# Reshaping a minibinder against a Rathayibacter SMI1/KNR4 family protein

The starting design is a 65-residue minibinder that lays its strands across a helix and nearby loops of the target, an SMI1/KNR4 family protein from Rathayibacter. All structures and effects here are computed, and none is measured.

Target sequence: MRFAASVCGLFIPAEFAEFWKIQNGLEHDGNVFYHVDAELSDDINPLDVSTNNAVIASNIIWHEVEEQRRYTFLGDGNIDWFVYDIEREKYLILDKPSAEEMEMFDTFDEFFSAILTRWVDQR

Starting design: GSIRVVKAVIIKAKGRYLLAYLYYDKNYRLNQRLRLFTSKTDLKKAMRELGIDPKDVKVYTFDDN

Backbone model:
Amino acid sequence: MRFAASVCGLFIPAEFAEFWKIQNGLEHDGNVFYHVDAELSDDINPLDVSTNNAVIASNIIWHEVEEQRRYTFLGDGNIDWFVYDIEREKYLILDKPSAEEMEMFDTFDEFFSAILTRWVDQR
Amino acid sequence: GSIRVVKAVIIKAKGRYLLAYLYYDKNYRLNQRLRLFTSKTDLKKAMRELGIDPKDVKVYTFDDN
Repeated sequence: MRFAASVCGLFIPAEFAEFWKIQNGLEHDGNVFYHVDAELSDDINPLDVSTNNAVIASNIIWHEVEEQRRYTFLGDGNIDWFVYDIEREKYLILDKPSAEEMEMFDTFDEFFSAILTRWVDQR
Repeated sequence: GSIRVVKAVIIKAKGRYLLAYLYYDKNYRLNQRLRLFTSKTDLKKAMRELGIDPKDVKVYTFDDN
């Protein structure tokens, strides 16, 4: 059993790494789940800035705010961040940019389902 | 002009440059954007167009071993 993996010093929850095998990133109406970085993939599109949501690069820039380094950023939307809290081992939805914790989930499946339900219901 | 870049970094890997930056869009939402460059000249041009001062930008280097 693999609980977690480090990629360039970034803690990746095992459930999210397994999700990449099924779906390497996802985007819907300005909401994204990050994909494996270009350095680890042959699928590089240098002209498509809006779909270049690589997990390592995204976390490097979000972690420029020191207080945000406690989270692994898994994705974001217009007003929220989708993260994993490393110490608590929980998935969270944070308000962007305040980092106020809006929702907390025990498992990736609950977290992912809740986010997708919000995306569909935004119609 | 209509975006406000508030933070940027350069990530160098595999002979390429990723410009990662944070900006507020026209609706005042905080976003991140990644742009891939294969030449330093094009990177510098993009940074000038975005108003990014190279002196304010951290550079992260990842070797491909």

Binder Val9, Ile11, Ala20, Leu22 and Phe62 cover a hydrophobic stretch of that helix, formed by target Ala57, Ile60, Ile61 and Trp62. Along the binder's third strand, Leu30 meets target Trp62 and Lys96, Gln32 hydrogen-bonds to target Ser58, and Leu34 rests by target Asn52. Binder Lys58 and Tyr60 make polar contacts with target Glu64.

Each round mutates the parent, the best binder design so far.

## Val9 to Tyr, Leu18 to Trp, Tyr24 to Ser, Gln32 to Ser

What do these four strand mutations do together?

They are predicted to diminish binding sharply, leaving no reliable pose. Tyr9 may crowd target Ile61 and Glu64, where valine fits, and Ser32 may be too short to reach target Ser58. Binder Leu18 and Tyr24 only graze the target in the parent. No single mutation can be blamed.

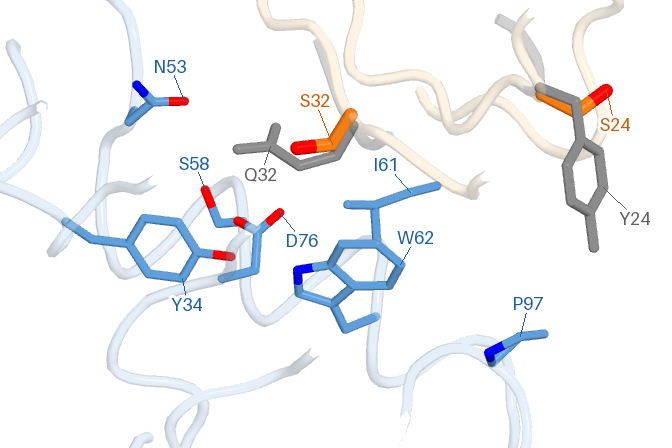
Gln32 to Ser and Tyr24 to Ser on the parent's pose near target Ser58, Trp62 and Pro97, with old side chains gray, new ones orange and target residues blue. These views use one predicted model apiece and draw its polar contacts as dashes; some don't hold up in repeat predictions, and the text doesn't count them.

## Leu30 to Ala

What happens when Leu30, on the third strand, becomes alanine?

The mutation is predicted to diminish binding greatly, and the binder can no longer be placed with confidence. Leucine lies against target Trp62 and Lys96. Alanine could still form the backbone hydrogen bond to that lysine, so lost hydrophobic bulk is the likely cause.

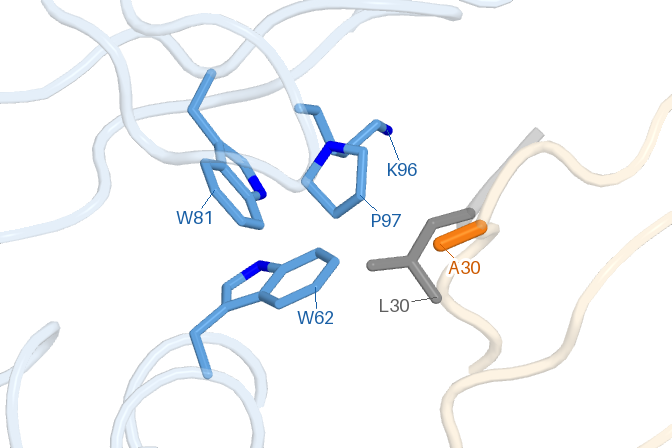
Leu30 to Ala on the parent's pose, with target Trp62, Trp81, Lys96 and Pro97.

## Leu34 to Tyr

How does tyrosine fare in place of Leu34, farther along that strand?

Predicted binding is about unchanged, and the parent stays. The ring gives up target Ala54, reaches target Thr51 and hydrogen-bonds to target Ser58, with no evident net benefit.

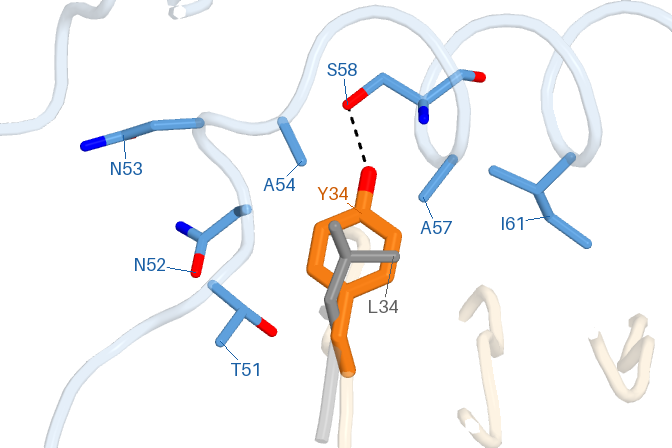
Leu34 to Tyr among target Thr51, Asn52, Ala57 and Ser58.

## Thr38 to Lys

What comes of replacing Thr38 with lysine in a binder loop?

Lysine is predicted to boost binding and is carried forward. Neither residue touches the target consistently, so contacts do not explain the gain. Added positive charge might suit this generally acidic target.

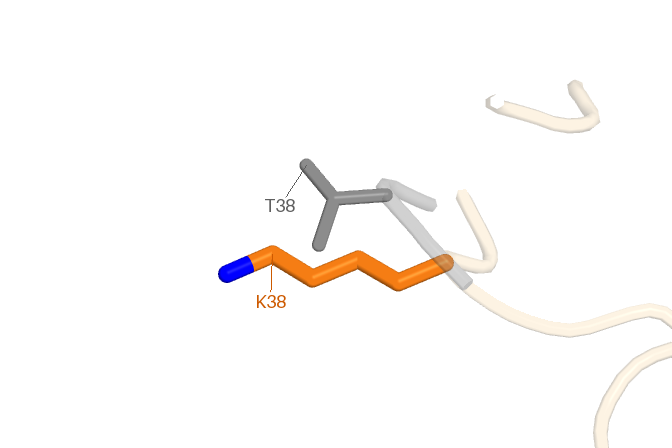
Thr38 to Lys, with no target residue close enough to draw.

## Ala13 to Met

What if Ala13, on the first strand, becomes methionine?

This is predicted to diminish binding markedly. Alanine has no lasting target contact, whereas methionine reaches target Glu39 and Leu40. The added contacts do not explain the loss, though a greasy chain may sit poorly beside that glutamate.

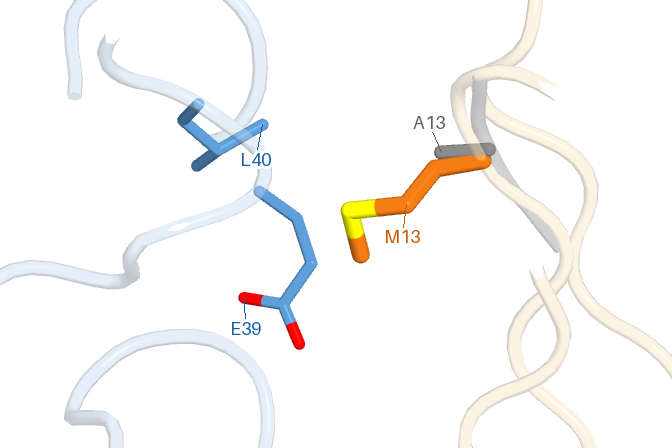
Ala13 to Met by target Glu39 and Leu40, with the parent laid onto the new pose.

## Ala13 to Glu

And what if Ala13 becomes glutamate?

Glutamate is predicted to boost binding and joins the parent. It touches target Phe3 and Leu40 and hydrogen-bonds to the latter's backbone, a polar link that may set it apart from methionine. Binder Arg16 and Leu36 also settle against target Leu40, while binder Lys7 eases off target Glu64.

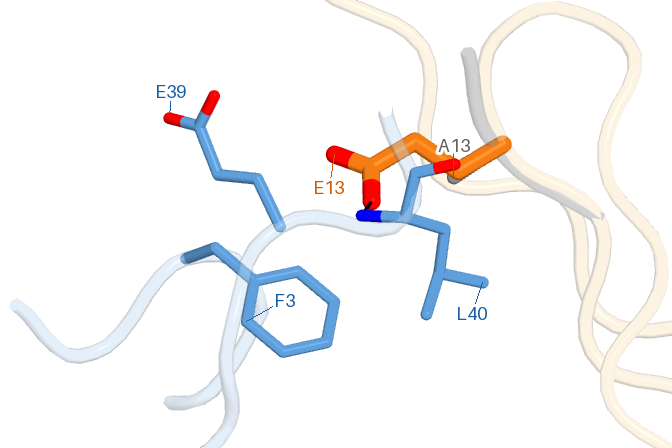
Ala13 to Glu by target Phe3, Glu39 and Leu40, with the parent laid onto the new pose.

## Lys7 to Phe, Arg16 to Gln, Ala20 to Gly, Arg29 to Gln

How does the design respond to this set of strand mutations?

The set is predicted to diminish binding steeply, and no dependable pose emerges. It removes Arg16's salt bridge to target Asp42, Ala20's methyl against target Ile61, and the positive charges at binder positions 7 and 29. Glycine may also loosen the strand, but these effects cannot be separated.

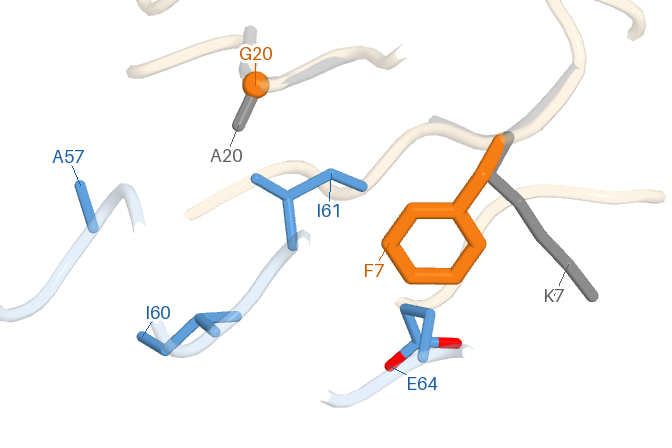
Lys7 to Phe and Ala20 to Gly on the parent's pose, near target Ile61 and Glu64.

## Glu13 to Tyr, Leu18 to Phe, Ala20 to Glu, Phe62 to Tyr

What follows from these substitutions across the sheet?

Together they are predicted to diminish binding severely, leaving the pose uncertain. Glu20 would put a charge against hydrophobic target Ile61, and Tyr13 replaces the carboxylate bonded to target Leu40. Binder positions 18 and 62 also grow, beside target Leu40 and Ile60 respectively. Any of these could contribute.

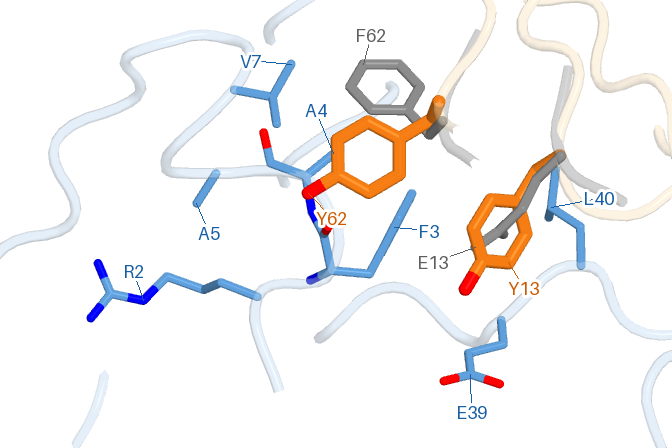
Phe62 to Tyr and Glu13 to Tyr on the parent's pose, near target Phe3, Val7 and Leu40.

## Val6 to Ile, Tyr28 to Gly, Gln32 to Lys, Leu34 to Ile

What is the effect of these mutations on the first and third strands?

They are predicted to boost binding, and all four are kept. Lys32 trades glutamine's hydrogen bonds with target Asn53 and Ser58 for one to the backbone of target Asn52, and its long chain lies along target Tyr34, Ser58, Ile61 and Trp62. Ile34 retains leucine's contacts and adds target Thr51 and Ser58.

Binder positions 6 and 28 stay clear of the target, so fuller packing at 32 and 34 is a plausible cause, though not an isolated one. Elsewhere, binder Glu13 loses its hydrogen bond, while binder Arg16 gains one to the backbone of target Glu39.

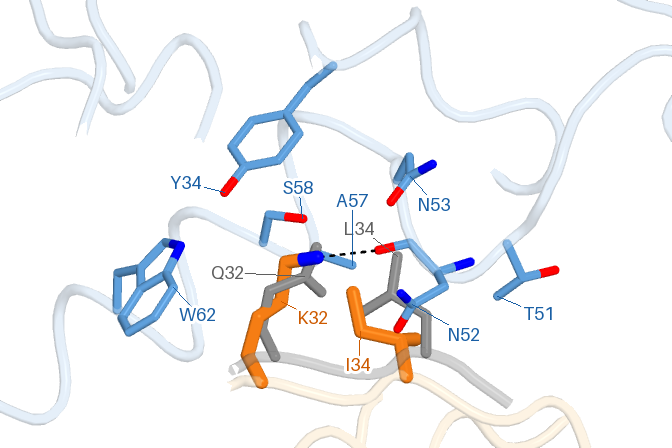
Leu34 to Ile and Gln32 to Lys among target Tyr34, Asn52, Ser58 and Trp62.

## Lys32 to Pro

What does proline do in place of Lys32?

It is predicted to diminish binding. Of lysine's partners only target Trp62 remains, and the hydrogen bond to target Asn52 disappears. Proline lacks lysine's reach and may also distort the strand.

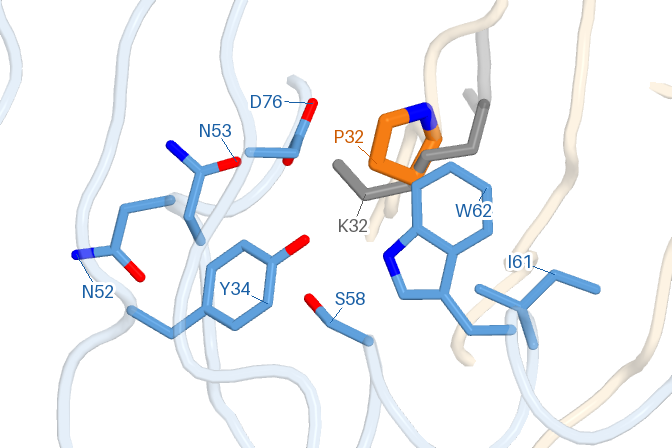
Lys32 to Pro beside target Asn52, Ser58 and Trp62.

## Lys7 to Met, Leu18 to Lys, Arg29 to Gln, Lys58 to Ala

How does this redistribution of charge play out?

The combination is predicted to diminish binding. Lys18 gains a salt bridge to target Glu39, but Ala58, in a loop, forfeits the one to target Glu64. Met7 adds contact with target Val65, and Gln29 stays peripheral. Binder Glu13 also leaves target Leu40 and approaches the like charge of target Glu39. That repulsion or the lost bridge may outweigh the gains.

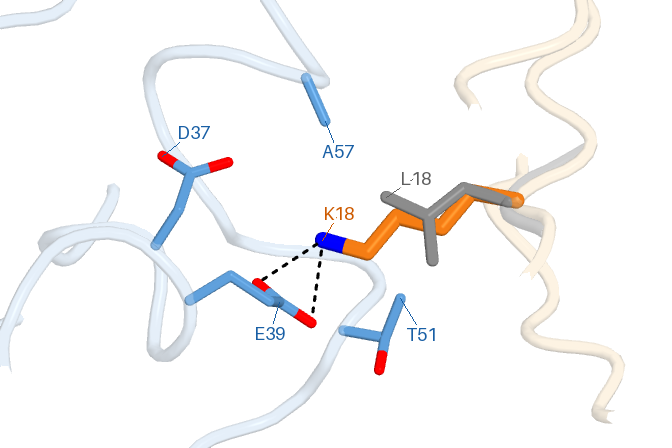
Leu18 to Lys near target Asp37, Glu39 and Thr51.

## Lys32 to Glu

What happens when glutamate reverses the charge of Lys32?

The reversal is predicted to diminish binding drastically, with no trustworthy pose. A carboxylate cannot donate lysine's hydrogen bond to the backbone of target Asn52, and nearby target Asp76 may repel it.

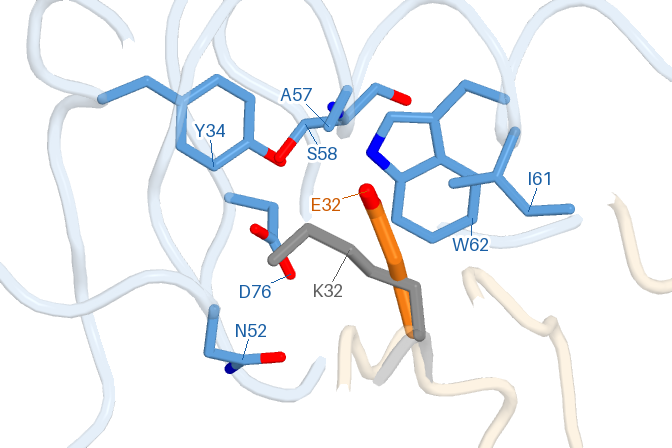
Lys32 to Glu on the parent's pose, with target Asn52, Trp62 and Asp76.

## Tyr60 to Asn

How does asparagine compare with Tyr60 on the fourth strand?

Predicted binding holds about level, and tyrosine stays. Asparagine only brushes target Ile60 and loses the hydrogen bond to target Glu64. Binder Val9 picks up contact with that isoleucine, which may compensate.

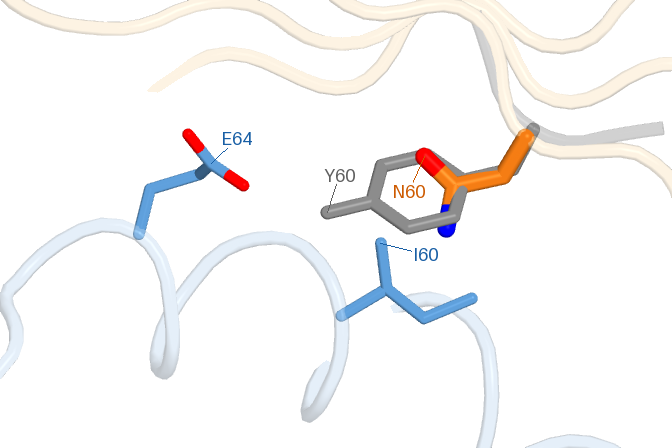
Tyr60 to Asn beside target Ile60 and Glu64.

## Leu30 to Tyr

What if Leu30 becomes tyrosine?

Little changes in predicted binding, so the parent keeps leucine. Tyrosine preserves the packing with target Trp62, Trp81 and Pro97 and the backbone hydrogen bond to target Lys96. Given the alanine result, bulk seems to matter more here than exact shape.

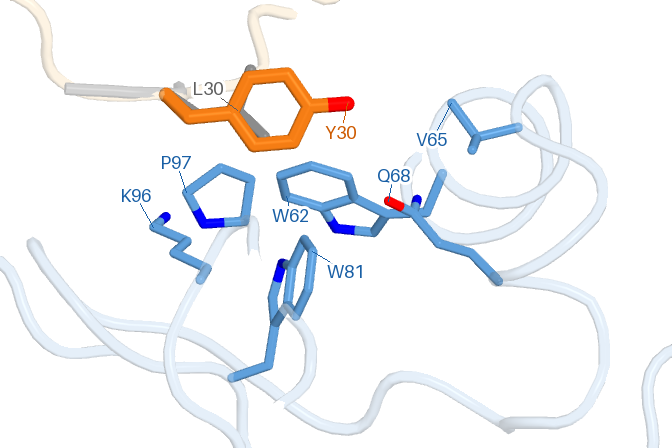
Leu30 to Tyr among target Trp62, Trp81, Lys96 and Pro97.

## Lys32 to Trp

What results from exchanging Lys32 for tryptophan?

The exchange is predicted to diminish binding heavily, and the binder finds no convincing placement. The rigid rings probably fit poorly where lysine threads past target Tyr34, Ile61 and Trp62, and they carry no positive charge.

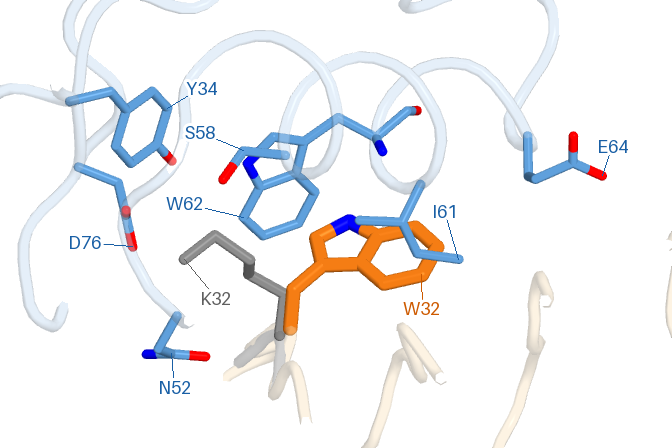
Lys32 to Trp on the parent's pose, with target Tyr34, Ile61 and Trp62.

## Glu13 to Arg

How does arginine do in place of Glu13?

It leaves predicted binding much the same and is not adopted. Arginine keeps contact with target Leu40, bonds to its backbone and forms a salt bridge with target Asp42. Binder Arg16 loses its hydrogen bond to target Glu39, perhaps offsetting this.

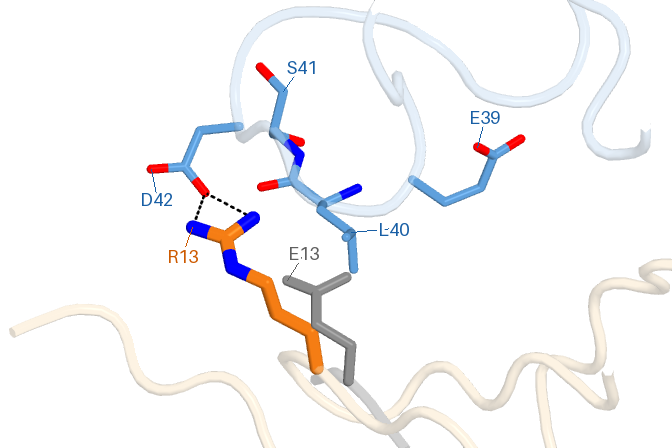
Glu13 to Arg beside target Glu39, Leu40, Ser41 and Asp42.

## Lys32 to Pro, Ile34 to Glu, Lys44 to Glu, Val59 to Ile

Where do these four mutations leave the design?

They are predicted to diminish binding sharply, and the pose is unresolved. Pro32 alone costs less, so the others probably add to the loss. Glu34 would bring charge where isoleucine meets target Ala57. Binder Lys44, in the helix, and Val59, on the fourth strand, lie outside the parent's interface.

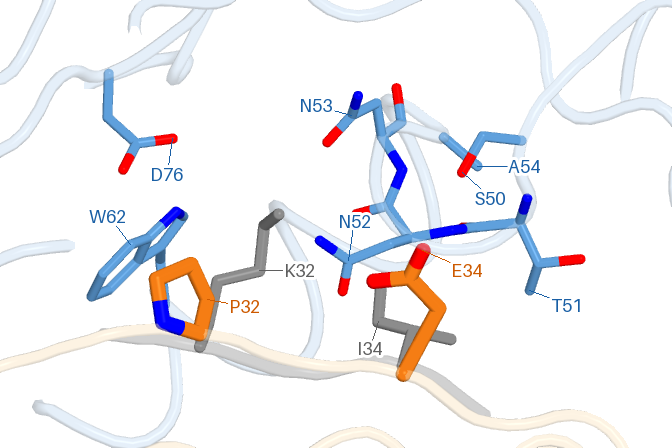
Lys32 to Pro and Ile34 to Glu on the parent's pose, near target Thr51, Asn52 and Trp62.

## Ile34 to Thr

What does threonine do in place of Ile34?

This mutation is predicted to diminish binding. Threonine keeps the backbone hydrogen bond to target Asn52 but loses target Ala57 and Ser58. Leucine, tyrosine and isoleucine all reach that alanine, suggesting that threonine is too small or too polar.

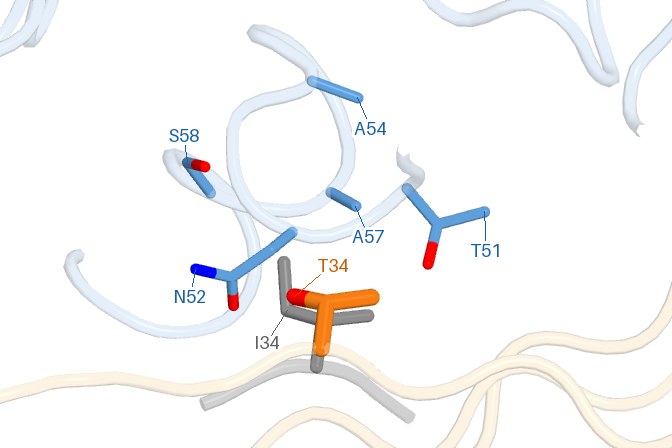
Ile34 to Thr among target Thr51, Asn52, Ala57 and Ser58.

## The resulting design and what the target wants

The best design carries Val6 to Ile, Ala13 to Glu, Tyr28 to Gly, Gln32 to Lys, Leu34 to Ile and Thr38 to Lys. Together these are predicted to boost binding greatly over the start, with a confidently modelled interface.

Final design: GSIRVIKAVIIKEKGRYLLAYLYYDKNGRLNKRIRLFKSKTDLKKAMRELGIDPKDVKVYTFDDN

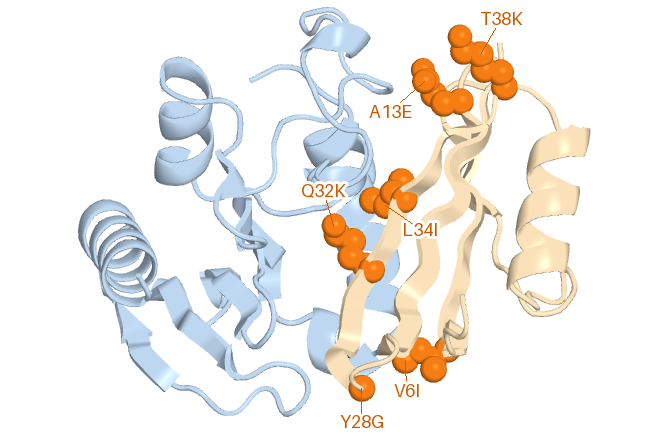
The final complex, with the target pale blue, the binder pale orange and side chains that differ from the start as orange spheres.

The predictions favor a sheet that covers target Ala57, Ile60, Ile61 and Trp62 with nonpolar side chains, here at binder positions 9, 11, 20, 22 and 62. The clearest preferences lie on the binder's third strand: a bulky residue such as leucine or tyrosine at 30, lysine at 32 reaching the backbone of target Asn52, and a sizeable hydrophobic residue such as isoleucine at 34.

Toward the binder's edges, they favor glutamate or arginine at 13 beside target Leu40, and lysine at 38. The salt bridge from binder Lys58 to target Glu64 may be worth keeping, while binder position 60 tolerates asparagine.

They disfavor alanine at binder position 30, proline, glutamate or tryptophan at 32, threonine at 34 and methionine at 13. Bulk or charge against target Ile61 also looks risky, though that evidence comes only from combined mutations.